# Fitting a minibinder to ribose 5-phosphate isomerase B

A phenylalanine on a loop is the only aromatic residue at this site on bacterial ribose 5-phosphate isomerase B. Beside it runs a helix that mixes hydrophobic and acidic side chains. Every structure and effect described here is computed, and none is measured.

The target sequence: MKIAIANDQGGFKFREELLRFLKHHKHQPIDCGSVYEESVDYPDHAIEAIDMVLNGNADRAILICGTGIGMSIIANRFQGIRATLAYNKKVAKLSREHNNANVLCLGGRQFNSVQMLLIVDAWLTTEFSKEKRHKRRLKKIEKYAMI

The starting 72-residue minibinder: NGNERRLRKTVRVDGVDYDVDALVTQTSEERARVVARVDNGTLLEITIYAEQARNPAFVFIMLRYALKRALQ

Folding the sequences together gives this model.
């Protein structure tokens, strides 16, 4: 899959290992930055990854800041984005099965690399269940997200 | 013109690719106007904040939404 990656300083320490992990598992990472360890405004990089997903240049995106909370806020402002803040493997899997999440938000200061990669792997390998009730609920989300 | 920028990108709507050629004009301290021609003949016009218009990815997100509406 093509996976857009965006981070601020809080996610910077994981970017190289995440990029290697994605390539090793035959994914195509698209690096939206930041490529610098300096303080940046995370919405600027999030918007680049969000554009990639909405435009079909990426299948999914992974957004990393200190807690992941800010990334989930900005991502979910955009119609067509279903962003999940996941602090564990179970939530990451459910976001795929039930919510067809196309964006994963991670707290880069909340995990070590192994914990983060377990969440990422679970999220990337889990498919949407396509159950009728879940499809109906997602359609209603889009209906109310008219702005 | 010093308040104008030209942007081009292929934009995908409902599985179809469109070439979008946009002109971004800052019309005041706070506002920007975006006028775009699509290769299918569609003409798009939006108004956004000038600060938003400095991010090309945001401009094309908004143009994609406008194109989707125009195609409906």

In the starting model, the binder's helix sets Ala57 against the target's Ile47, Glu48 and Asp51, Phe58 against Phe78, and Ile61 among Asp51, Leu54 and Phe78. Binder Arg64 and Tyr65 hydrogen-bond to the backbone of target Leu54 and Gln79, respectively. On the binder's first strand, Lys9 forms a salt bridge with target Asp51, while Thr10 and Arg12 make backbone hydrogen bonds to target Asn55.

All mutations are in the binder, and each mutant is built on the current lead, the best design so far.

## 1. p.Val11Ile/p.Ala57His

Does this pair strengthen the binder's predicted hold? Yes, and it becomes the current lead. Ile11 rests against target Asn55, which valine only grazed. His57 keeps alanine's contacts and adds a hydrogen bond to target Asp51, a natural partner for an imidazole. These gains may outweigh the loss of the backbone bonds from binder Thr10 and Arg12.

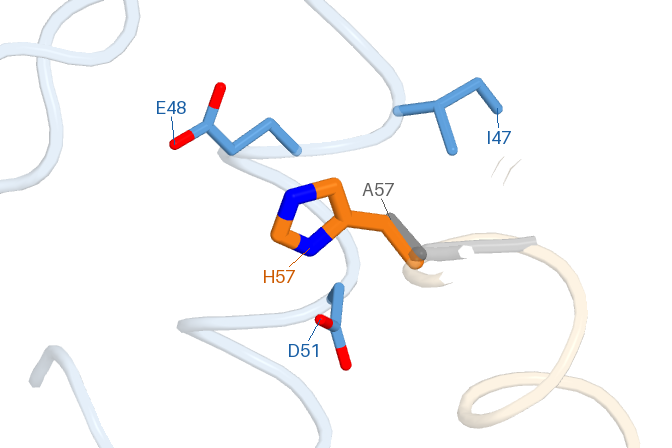
p.Ala57His beside target Ile47, Glu48 and Asp51, with the old side chain gray, the new one orange and the target's residues blue. In every panel, a dashed line is a polar contact in that particular model; the text follows the consensus of the predictions, so the two can differ.

## 2. p.His57Val/p.Ile61Glu

Is this mutant predicted to bind less or more avidly than the current lead? Far less avidly, with no reliable placement on the target. Valine cannot hydrogen-bond to target Asp51. Glutamate would bring a negative charge near that acid and the hydrophobic Ile50, Leu54 and Phe78, which Ile61 touches.

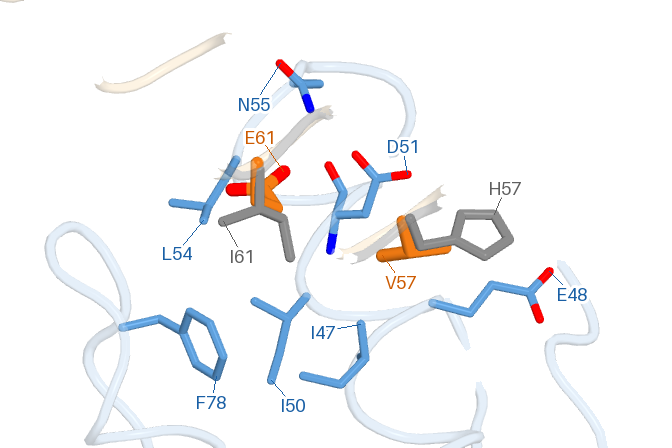
p.His57Val/p.Ile61Glu overlaid on the earlier pose, with target Asp51, Leu54 and Phe78.

## 3. p.Ile61Gly/p.Tyr65Ser

If built, would this mutant beat the current lead? Probably not; it is predicted to fall far short, and its docking is uncertain. Glycine offers the hydrophobic patch no side chain and tends to loosen helices. Serine is probably too short to replace tyrosine against target Leu54 and Gln79.

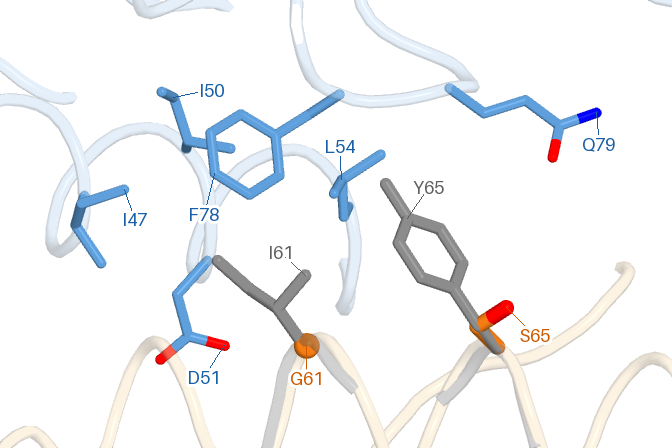
p.Ile61Gly/p.Tyr65Ser overlaid on the earlier pose, with target Leu54, Phe78 and Gln79.

## 4. p.Phe58Lys/p.Ile61Tyr

Do these mutations tighten the modelled grip? No, it gets much weaker, and no trustworthy complex emerges. Both original residues touch target Phe78. Lysine swaps an aromatic neighbour for a charge, and tyrosine may be too bulky for isoleucine's place.

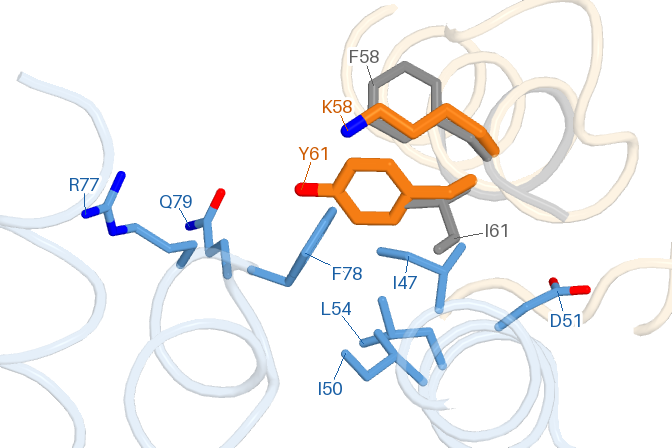
p.Phe58Lys/p.Ile61Tyr overlaid on the earlier pose, with target Leu54 and Phe78.

## 5. p.Ile61Met/p.Arg64Ala

Should we expect less or more avid binding here? Far less avid, with the binder's position unresolved. Methionine stays hydrophobic but is more flexible than isoleucine. Alanine cannot supply arginine's hydrogen bond to the target's Leu54 backbone. Either change could be responsible.

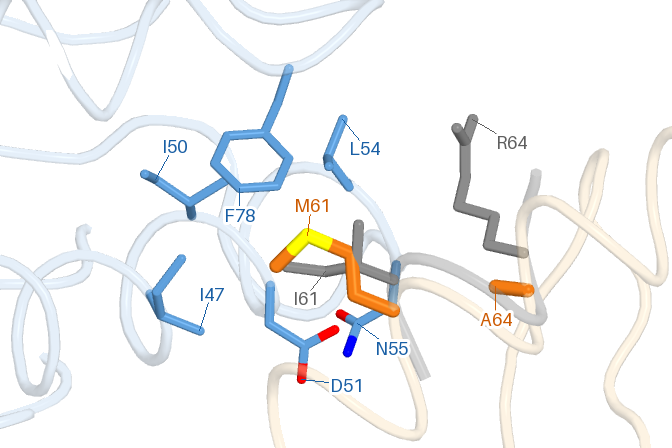
p.Ile61Met/p.Arg64Ala near target Leu54, Asn55 and Phe78.

## 6. p.Arg12Ile/p.Ile61Val

Would this mutant outdo the current lead? Probably not; predicted binding is far weaker, without a dependable pose. Arg12 only brushes target Leu54, Asn55 and Gly56 in the lead. Valine is just one carbon smaller than isoleucine, so the fit at 61 may be exacting, though the strand mutation could also matter.

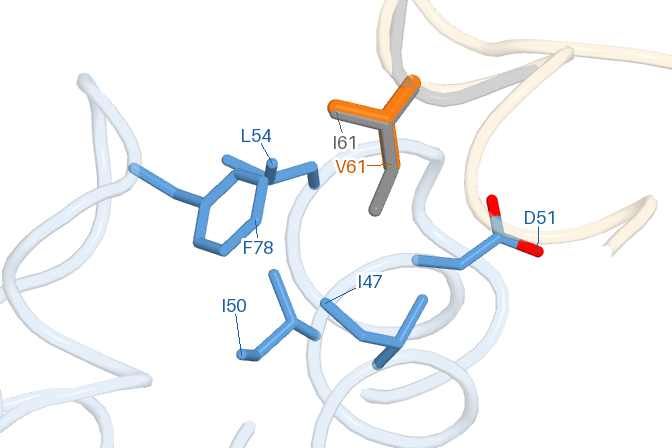
p.Ile61Val overlaid on the earlier pose, with target Ile50, Leu54 and Phe78.

## 7. p.Asp39Glu/p.Arg64His

Does this pair strengthen predicted binding? Yes, greatly, and both mutations join the current lead. His64 keeps arginine's bond to the target's Leu54 backbone and its contacts with Leu54 and Asn55, then adds a hydrogen bond to Asn55. Binder Phe60 also gains a backbone bond to Asn55.

Loop position 39 has no lasting target contact before or after. The compact imidazole is therefore the likelier cause, although it is not tested alone.

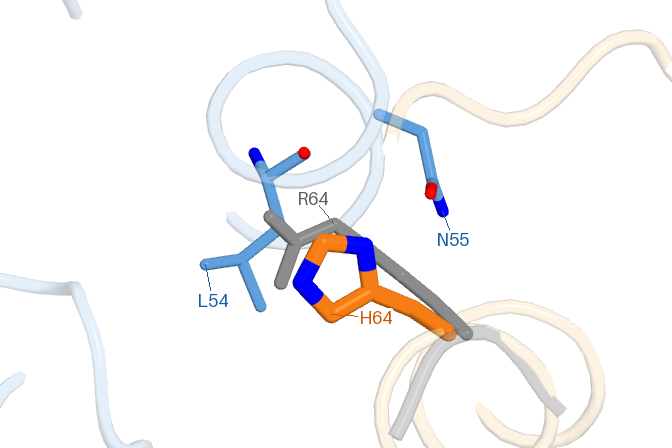
p.Arg64His beside target Leu54 and Asn55.

## 8. p.His57Ala/p.Tyr65His

Is the computed binding less or more avid than the current lead's? Less avid. Ala57 still meets target Ile47, Glu48 and Asp51, but loses the hydrogen bond to Asp51. His65 keeps tyrosine's hold on target Gln79 while dropping Leu54 and Ile147. Both smaller side chains give something up, so the cost may be shared.

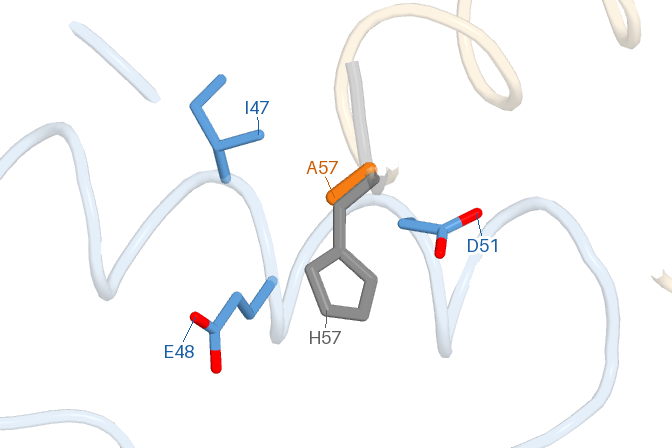
p.His57Ala beside target Ile47, Glu48 and Asp51.

## 9. p.Arg12Val/p.Phe58Ala

Assuming it were made, would this mutant bind better? Probably not; the prediction puts it behind. Val12 still touches target Asn55 and Gly56 but lacks Arg12's backbone-to-backbone bond with Asn55. Ala58 leaves target Phe78 and scarcely reaches Ile47, while binder Tyr65 slips off Leu54. Less hydrophobic contact plausibly contributes.

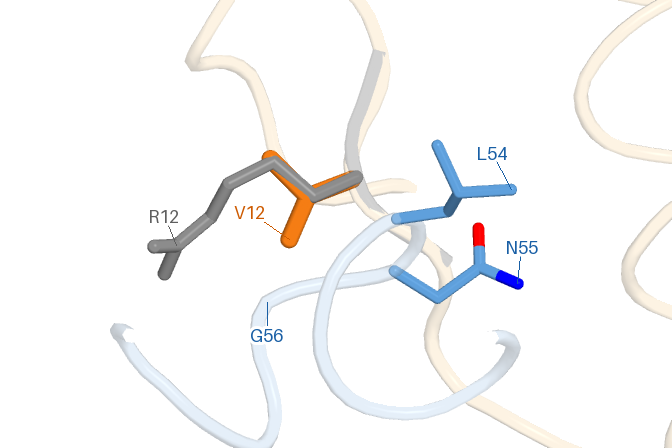
p.Arg12Val beside target Leu54, Asn55 and Gly56.

## 10. p.Ile11Thr/p.Arg69His

Do these changes firm up the predicted hold? No, it weakens. Thr11 adds a hydrogen bond to target Asn55, but binder Phe60 loses its own, and Arg12 no longer lies against Asn55 and Gly56. His69 gives up arginine's faint touch on target Ile147. The new bond apparently cannot repay the losses around it.

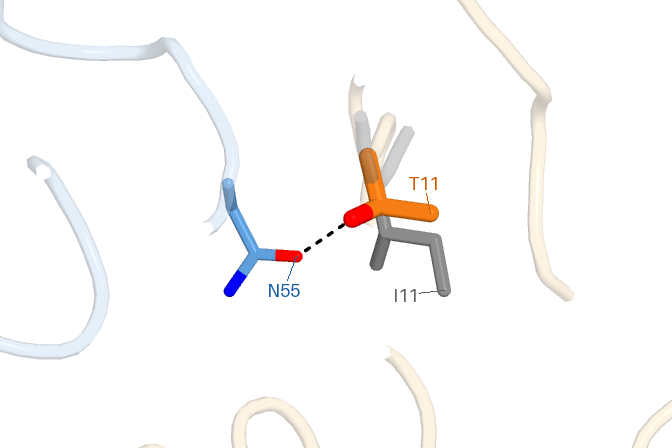
p.Ile11Thr beside target Asn55.

## 11. p.Lys9Leu/p.His57Ser

Is less or more avid binding expected from this pair? Far less avid, and the model cannot place the binder reliably. Leucine cannot make Lys9's salt bridge to target Asp51 or its hydrogen bond to target Asn57. Serine may not reach Asp51 as histidine does, potentially leaving that acid without either partner.

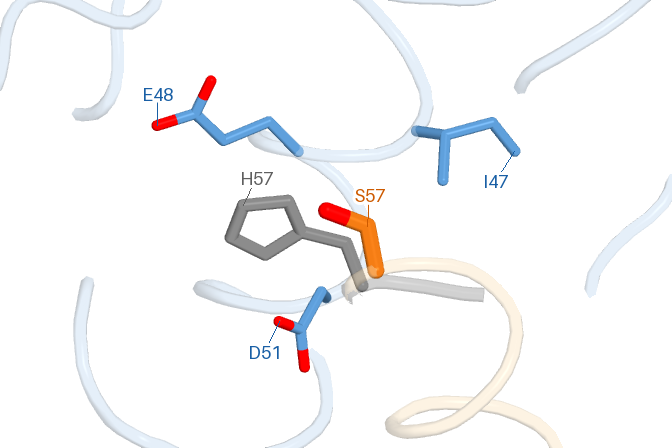
p.His57Ser overlaid on the earlier pose, with target Ile47, Glu48 and Asp51.

## 12. p.His57Lys/p.Ile61His

Would this mutant overtake the current lead? Probably not; it is predicted to trail badly, with no settled binding mode. Lysine could in principle complement target Glu48 and Asp51, but it lacks histidine's compact ring. His61 would put a polar ring where isoleucine meets target Ile47, Ile50, Leu54 and Phe78.

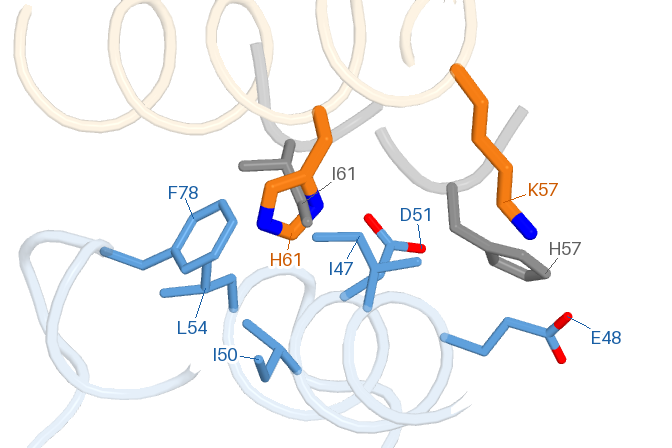
p.His57Lys/p.Ile61His near target Glu48, Asp51, Leu54 and Phe78.

## 13. p.Val35Arg/p.Arg69Glu

Does this pair improve the modelled hold? Yes, and both mutations carry forward into the current lead. Position 35, on the third strand, makes no steady target contact with either side chain. Glu69, on the helix, loses arginine's slight touch on target Ile147. The contacts do not explain the gain.

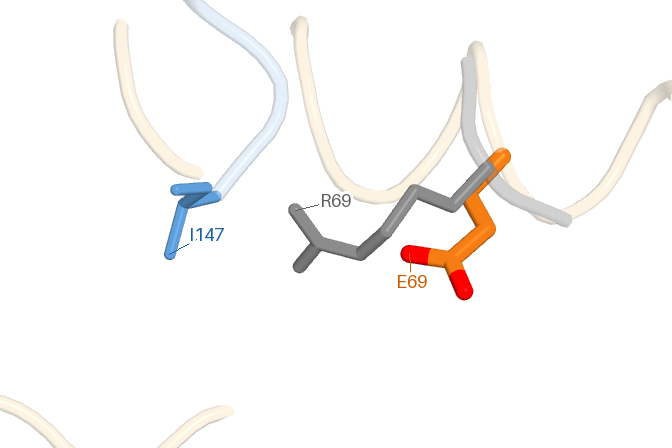
p.Arg69Glu shown with target Ile147.

## 14. p.Ile11Glu/p.His64Trp

Is this mutant predicted to bind less or more avidly? Far less avidly. Glu11 trades isoleucine's contact with target Asn55 for a probably repulsive position near Asp51. Trp64 keeps the bond to the target's Leu54 backbone but loses the one to Asn55.

Binder Arg12 and Phe60 also lose contacts with Asn55, and Lys9 loses its bond to target Asn57. Binder Tyr65 does gain contact with target Ile147.

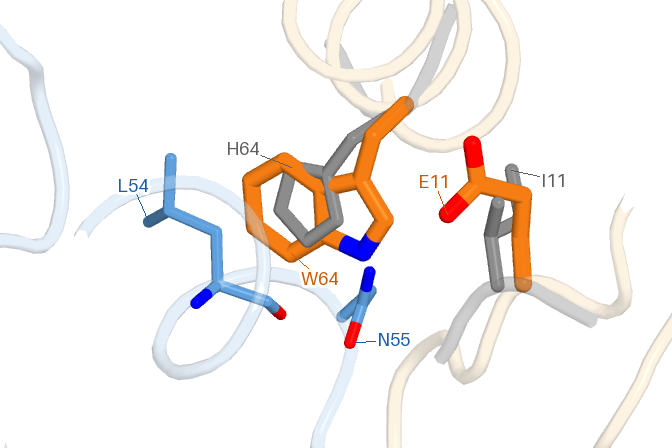
p.Ile11Glu/p.His64Trp near target Leu54 and Asn55.

## 15. p.His57Asn/p.Ile61Trp

If built, would this mutant come out ahead? Probably not; computed binding is much weaker, and the pose is unreliable. Asparagine can hydrogen-bond but may not reproduce histidine's reach to target Asp51. Tryptophan probably overcrowds the space between target Leu54 and Phe78.

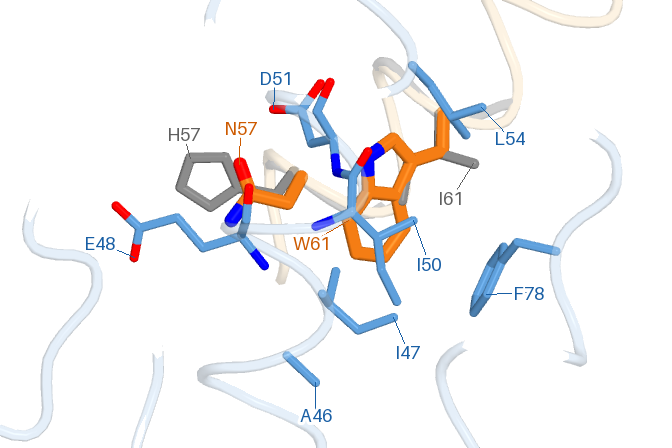
p.His57Asn/p.Ile61Trp overlaid on the earlier pose, with target Asp51, Leu54 and Phe78.

## 16. p.Ile11Tyr/p.His64Asn

Do these mutations strengthen predicted binding? No, it gets much weaker. Tyr11 still rests on target Asn55, but Asn64 keeps only the bond to the Leu54 backbone. Binder Arg12 stops lying against Asn55 and Gly56, and Lys9 loses its bond to target Asn57.

New contacts from binder Lys9 to Asn55, Phe60 to Asp51 and Lys68 to the Leu54 backbone suggest a shifted, less favorable fit.

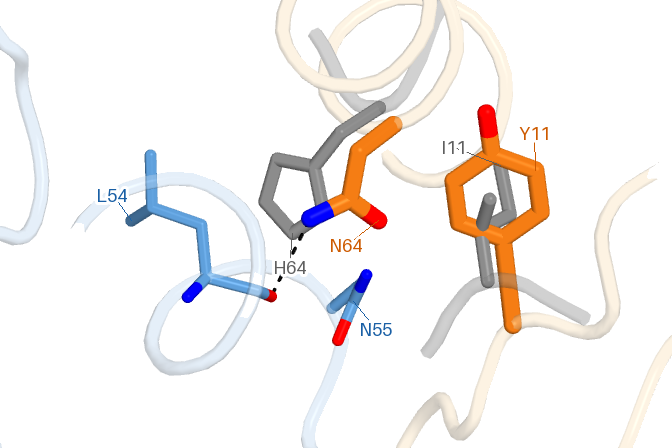
p.Ile11Tyr/p.His64Asn near target Leu54 and Asn55.

## What this target wants

The best design is mutant 13, which carries p.Val11Ile/p.Val35Arg/p.Asp39Glu/p.Ala57His/p.Arg64His/p.Arg69Glu. It is predicted to bind far better than the start, with a confidently modelled interface.

Its sequence: NGNERRLRKTIRVDGVDYDVDALVTQTSEERARVRARVENGTLLEITIYAEQARNPHFVFIMLHYALKEALQ

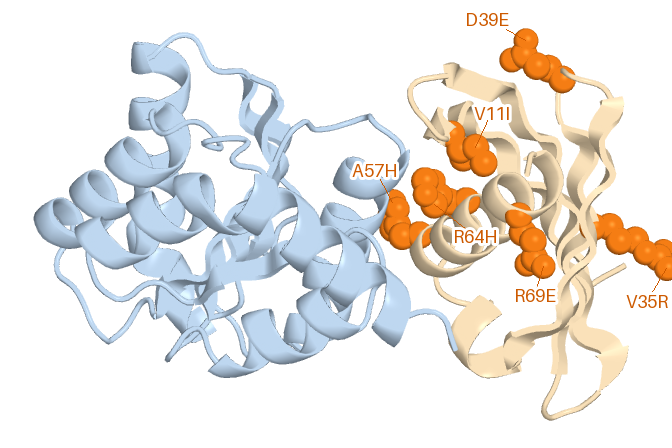
The final complex, with the target pale blue, the binder pale orange and side chains that differ from the start as orange spheres.

Because mutations come in pairs, preferences at single positions are inferences. The predictions favor a branched hydrophobic isoleucine at binder position 61, against target Ile50, Leu54 and Phe78. Every mutant that replaces it loses a reliable pose. They also favor aromatic rings on either side, with Phe58 against target Phe78 and Tyr65 hydrogen-bonded to the Gln79 backbone.

Around that core, the models prefer polar partners that fit closely. Target Asp51 takes a positive charge from binder Lys9 and a hydrogen bond from His57. Binder His64 bonds to both Asn55 and the Leu54 backbone, while Ile11, Arg12 and the Phe60 backbone complete the hold on Asn55.

The predictions argue against acids near target Asp51, smaller, bulkier or polar residues at binder position 61, and trimming the flanking aromatics. They also disfavor gaining a contact at the expense of the network around target Asn55.